# Designing a nanobody against a Nocardia immunity protein

The target is immunity protein 35 of a polymorphic toxin system, from Nocardia.

Target sequence: MSESESTEHSGGDLRLARVYDARDRRGLPIIDRPPVDPQLHEALLTYLEAAPVVLAARSLDIDEFAPDDRDVPMNYRTDGTWIWSGSVPHYLRKHGLPPEPGLVDHIRARDFQLPEVDEHTKDRAVSVITGP

Starting nanobody (numbered sequentially): QVQLVESGGGLVQPGGSLRLSCVDSRSTLSLVAMNWYRQAPGKERELVAALIFNIISNYADSVKGRFTISRDNAKNTVYLQMRDLKPEDTAVYYCNLRDLGTGASSPWGQGTQVTVSS

Here is the predicted structure of the unmutated complex.
Amino acid sequence: MSESESTEHSGGDLRLARVYDARDRRGLPIIDRPPVDPQLHEALLTYLEAAPVVLAARSLDIDEFAPDDRDVPMNYRTDGTWIWSGSVPHYLRKHGLPPEPGLVDHIRARDFQLPEVDEHTKDRAVSVITGP
Amino acid sequence: QVQLVESGGGLVQPGGSLRLSCVDSRSTLSLVAMNWYRQAPGKERELVAALIFNIISNYADSVKGRFTISRDNAKNTVYLQMRDLKPEDTAVYYCNLRDLGTGASSPWGQGTQVTVSS
């Protein structure tokens, strides 16, 4: 129907990556994802941590998988197609927890090449984070 | 499963103030967006204010400087303090929680009516 916004907006269909797949009855996070290919680990981290920040707080969050630690970045980054919390690369680095498979597939399809992201797309990313 | 319950609406004259409340029984989580939306008759629901990470406030241009979003963690309550109310602020106001970790949003509640008229 409305298809004319493809390339100029670059982020017309920005997707917010999930950090977890679900929560259990006690509210604890569940991740049930294929493990990251070890050969891609460092390249994924480099990509996920180099993309521009679109939203950040100065505080650090509690690590839900190591609750005595308060070391999780409270920020969001985007590459113009996806948006992800800084917890995503943090949990991959610290706990080996895989990112959402669609995001991993996207980064692989880009051959780990980080595109430029304009300010309009960064503003749209903030709107997606707040929700409908 | 959690149902957010809005309250605090009412009839007020232009220039007046109201404080809306939204009780959220579930969460000490910081990876959330706590939002206030409004919907006037015949119009689409629009975001009014957002509290991201329980720290970062973001506002629609139409309410900047007049509305303040905040959270009292001890009471599990999010507030929308509205000052200098105008007739165009008349709407049903809804709060909504988005779990940024899972992408799940709370169901819409019944909302609370704010009417600004002379």

All structures here are computed, and every effect on binding is a prediction, not a measurement.

## Design 1

How does I55Q + G101F + T102M affect the starting binder?

Prediction: Modelled binding is greatly reduced. In CDR2, Q55 adds a hydrogen bond to target S59. In CDR3, G101 had formed backbone hydrogen bonds with target V19 and Y20, but F101 keeps only the V19 link, and M102 leaves Y20. Bulk may disturb this close backbone pairing.

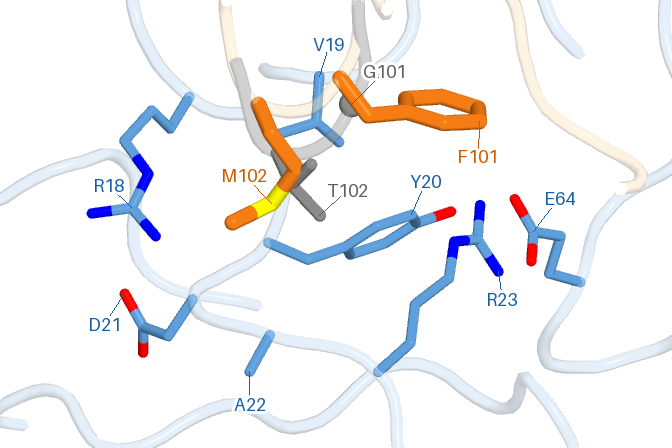
G101F and T102M near target V19, Y20 and A22, with old side chains gray, new ones orange and target residues blue. These views use one predicted model apiece and draw its polar contacts as dashes; the text follows the consensus of the predictions, so the two can differ.

## Design 2

What follows from R26K + L100G + T102A?

Prediction: The modelled interaction gets weaker. Binder L100 had rested against target Y76 and I129, a hydrophobic surface that glycine cannot cover. This is the likeliest cost, since A102 keeps threonine's contacts and position 26 stays off the interface.

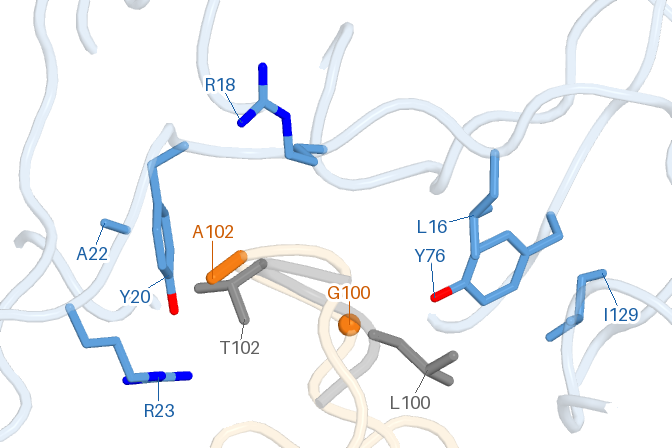
T102A and L100G near target Y20, A22, Y76 and I129.

## Design 3

What does N54G + I55V + S105R do?

Prediction: Predicted binding is essentially unchanged, and the start remains the working design. The shorter V55 only grazes target A57, R105 brushes target G131 and P132, and position 54 has no lasting contact either way.

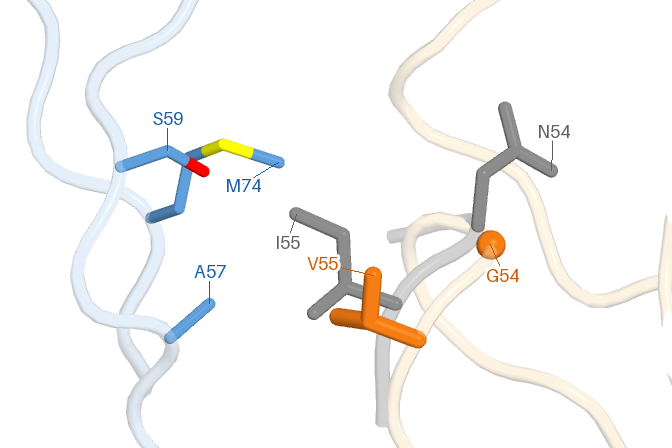
I55V and N54G beside target A57, S59 and M74.

## Design 4

How does S30N + N58L + D99Q compare?

Prediction: Computed affinity stays level, and the mutations are not kept. Q99 gives up the salt bridge to target R23. In CDR1, N30 trades a hydrogen bond to target D61 for one to E64 and leans on R23, perhaps compensating. L58 hardly engages the target.

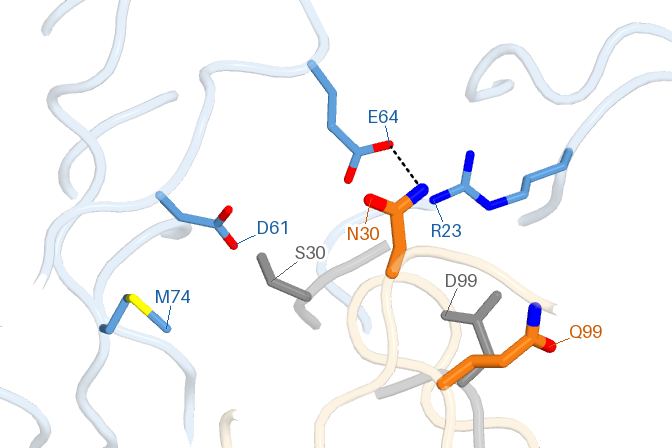
S30N and D99Q near target R23, D61 and E64.

## Design 5

What happens with L29F + L31R + T102N?

Prediction: Predicted affinity decreases. R31 replaces leucine's contact with target V19 by salt bridges to target D61 and E64. However, N102 loses target A22, and binder L100 slips off target Y76. The new charge pairs apparently do not repay the lost packing.

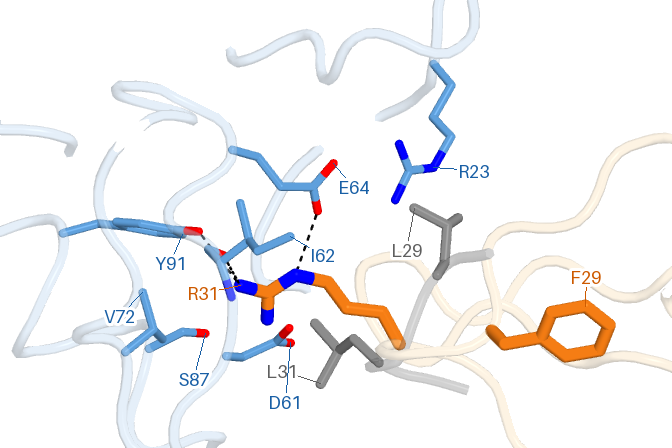
L31R and L29F near target R23, D61 and E64.

## Design 6

What is the effect of L29I + G101D + T102W?

Prediction: The calculation strongly disfavors it and finds no reliable binding geometry. Larger residues at 101 and 102 may obstruct CDR3's approach to target V19 and Y20, though no contacts are available to confirm this.

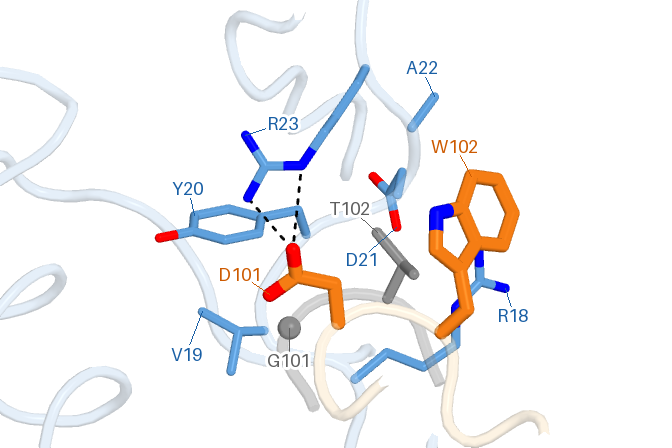
G101D and T102W with target V19, Y20 and A22.

## Design 7

How does I55V + N58H + G103L fare?

Prediction: Predicted binding is improved, and this becomes the working design. Where G103 only skimmed target R18, leucine lies against both L16 and R18. In CDR2, H58 settles onto target V126, while V55 loosens contact with target A57. Added packing at 58 and 103 probably explains the gain, though neither is tested alone.

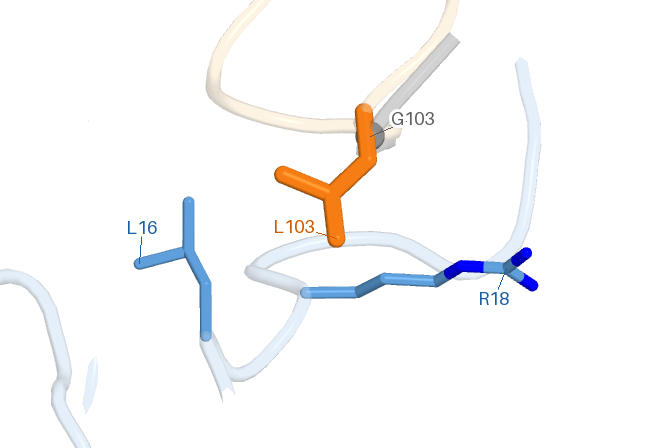
G103L beside target L16 and R18.

## Design 8

What does V55L + R98S + L103I do to the working design?

Prediction: It scores far below the working design. Binder R98 had hydrogen-bonded to the backbone of target V128 and I129, and serine makes no lasting contact. I103 retains leucine's partners and L55 remains peripheral, so the missing arginine is the main suspect.

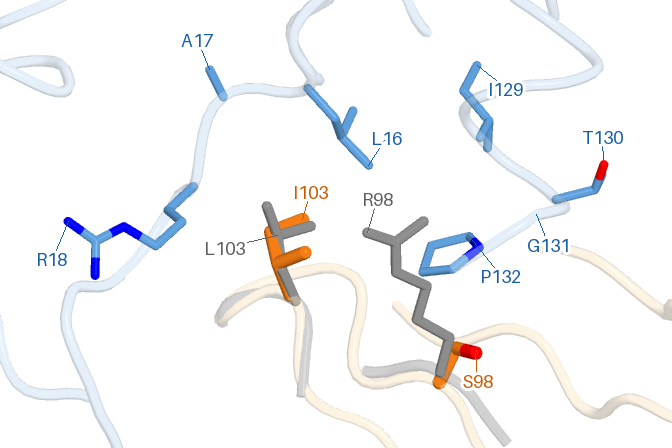
R98S and L103I near target L16, R18 and I129.

## Design 9

What comes of N35R + D99W + L100M?

Prediction: Predicted affinity drops sharply. R35 preserves the hydrogen bond to target T130, but W99 forfeits the salt bridge to target R23, and M100 leaves target Y76 and I129. Hydrophobic character alone seems insufficient at 100.

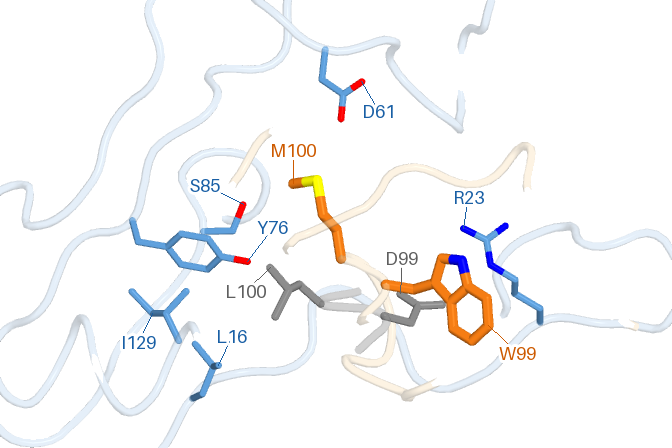
L100M and D99W near target R23, Y76 and I129.

## Design 10

How does the calculation treat N35D + I52N + L103I?

Prediction: Modelled binding is much weaker, with no dependable placement of the binder. N35 had hydrogen-bonded to the backbone of target T130, and aspartate lacks its amide donor. I52 had covered target L55 and T130, which probably suit a nonpolar partner better than asparagine.

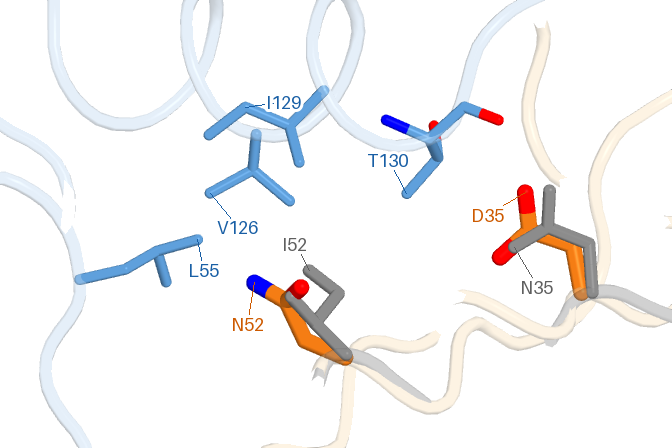
I52N and N35D near target L55 and T130, with the variant overlaid on the earlier pose.

## Design 11

What about I56V + D99S + L100N?

Prediction: Predicted binding is heavily reduced. Shortening binder I56 in CDR2 removes its contact with target L55, A56 and A57. S99 loses the salt bridge to target R23, and polar N100 only grazes target Y76. Any of these could contribute.

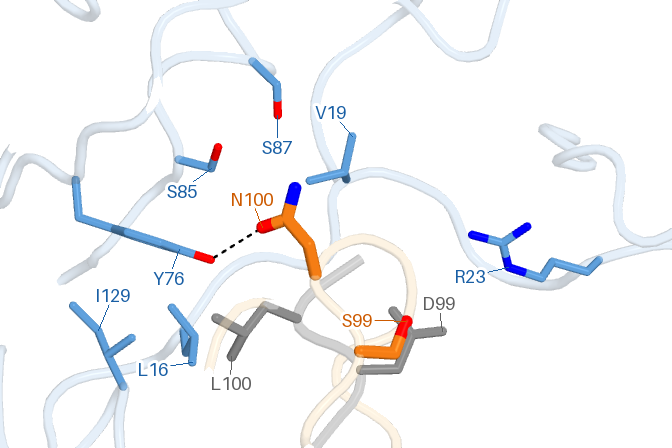
L100N and D99S near target R23, Y76 and I129.

## Design 12

Where does A50L + R98T + G101I land?

Prediction: It scores far lower, and the complex cannot be modelled with confidence. Binder A50 had sat against target T130 and G101 against target V19 and Y20, so enlarging them may cause crowding. Threonine at 98 probably lacks arginine's reach.

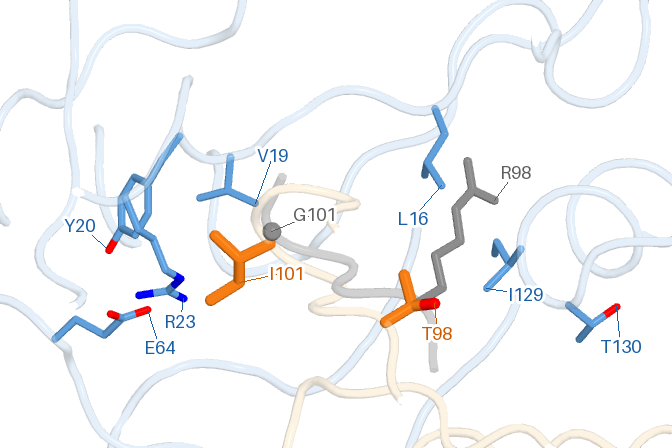
G101I and R98T with target V19, Y20 and I129.

## Design 13

What results from M34Q + F53D + S57T?

Prediction: The modelled interaction gets much weaker. Replacing CDR2's phenylalanine, D53 still touches target M74 and hydrogen-bonds to Y76. But the pose shifts, separating binder D99 from target R23 and binder L100 from target Y76. Neither 34 nor 57 holds the target, so any effect of theirs is presumably indirect.

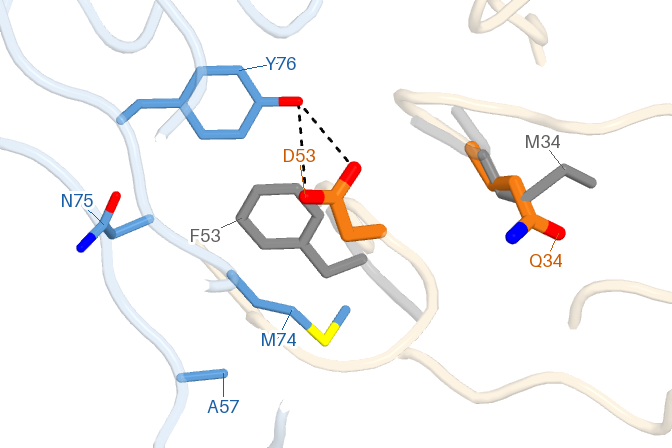
F53D and M34Q, shown with target M74, N75 and Y76.

## Design 14

How does D99Q + L100S + G101S perform?

Prediction: Computed affinity decreases steeply. Q99 loses target R23, S100 loses the packing against target Y76 and I129, and S101 loses the backbone pairing with target V19 and Y20. D99Q was tolerated in design 4, albeit with different companions, which points toward 100 and 101.

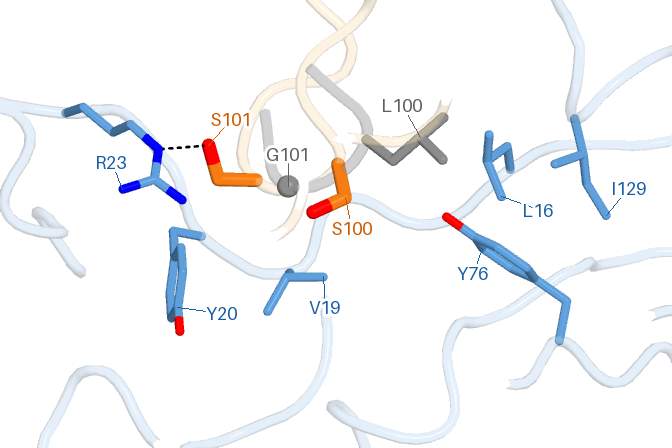
G101S and L100S near target V19, Y20 and Y76.

## Design 15

What is the outcome of L31V + D99E + L100I?

Prediction: These conservative mutations are strongly disfavored by the calculation. E99 keeps the salt bridge to target R23, but V31 loses target V19 and I100 loses target Y76 and I129. Leucine's shape appears to matter, since both replacements branch closer to the backbone.

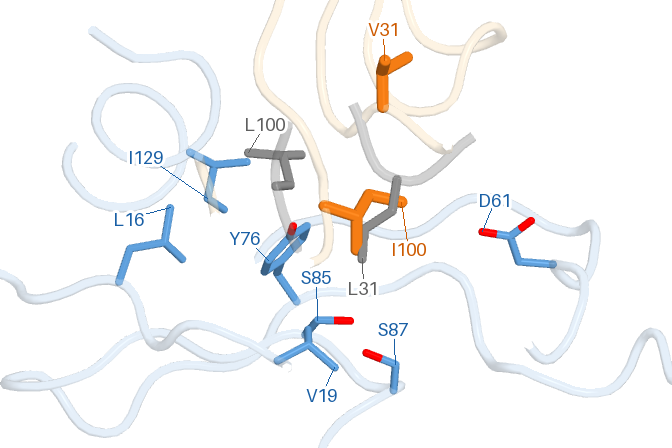
L100I and L31V near target V19, Y76 and I129.

## Design 16

What does F53D + S57T + S105R bring?

Prediction: Predicted affinity increases, making this the working design. Unlike serine, R105 in CDR3 hydrogen-bonds to the backbone of target G131 and rests on P132. Framework Y37 gains hydrogen bonds to target T130 and G131. These gains seemingly outweigh D53 abandoning phenylalanine's contacts and approaching the like-charged target D61.

Design 13 shares F53D + S57T, so the difference lies in adding R105, keeping M34, or both. S105R brought no evident gain in design 3, suggesting that context matters.

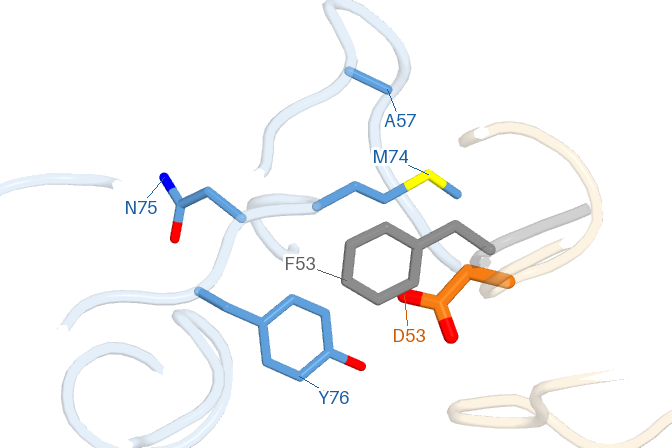
F53D beside target M74, N75 and Y76.

## Design 17

How does G101I + T102W + L103Y change things?

Prediction: Modelled binding is sharply reduced. W102 reaches target R18 and Y103 hydrogen-bonds to target L16, but I101 loses the backbone pairing with target V19 and Y20. Binder D99 also parts from target R23. The bulkier loop seems to sit differently.

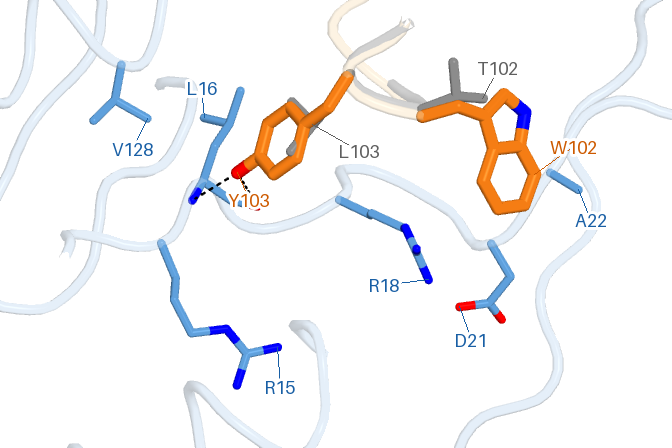
L103Y and T102W near target L16, R18 and A22, with the old binder overlaid on the new pose.

## Design 18

What happens with S30L + L31W + L103R?

Prediction: It scores far below the working design. L30 cannot keep serine's hydrogen bond to target D61, and W31 loses target V19 and Y20. R103 still touches target L16 and R18, but its positive charge near target R15 and R18 is probably repulsive.

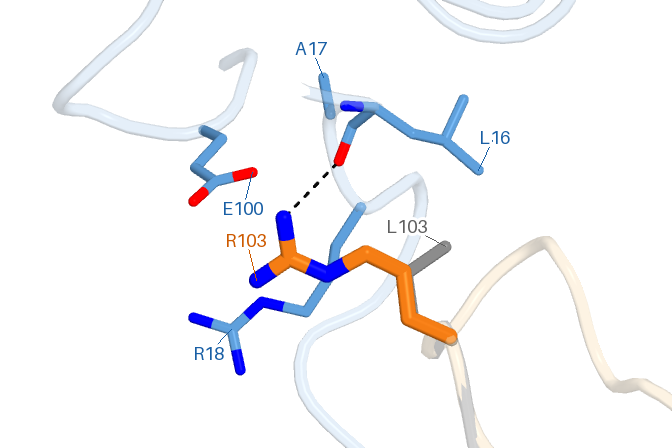
L103R beside target L16, A17 and R18.

## What the predictions favor

The best overall is design 16, whose predicted binding is greatly improved over the start. It carries F53D + I55V + S57T + N58H + G103L + S105R.

Final sequence: QVQLVESGGGLVQPGGSLRLSCVDSRSTLSLVAMNWYRQAPGKERELVAALIDNVITHYADSVKGRFTISRDNAKNTVYLQMRDLKPEDTAVYYCNLRDLGTLARSPWGQGTQVTVSS

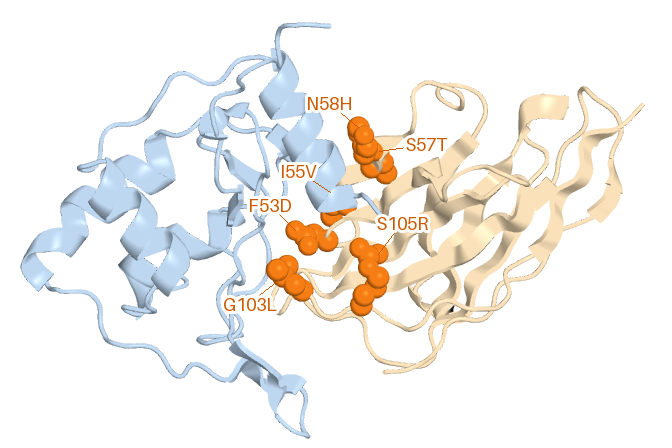
The final complex, with the target pale blue, the binder pale orange and side chains that differ from the start as orange spheres.

Because mutations came in groups, individual preferences are inferred. The predictions favor a CDR3 with leucine at 100 against target Y76, glycine at 101 pairing with the backbone of target V19 and Y20, and leucine at 103 over target L16 and R18. Binder D99 complements target R23, although that salt bridge can be dispensable.

The target's C-terminal stretch, V126 to P132, suits hydrogen-bond donors that reach its backbone, here binder R98, R105 and Y37, with packing from A50 and H58. Elsewhere, the models favor a small polar residue at binder 30 near target D61, leucine at 31 against target V19, and isoleucine at 52 and 56. Binder positions 53 and 55 appear more tolerant.

The calculations argue against any side chain at 101, bulk at 102, replacing L100 even with isoleucine, shortening R98, and placing positive charge at 103 beside the target's arginines.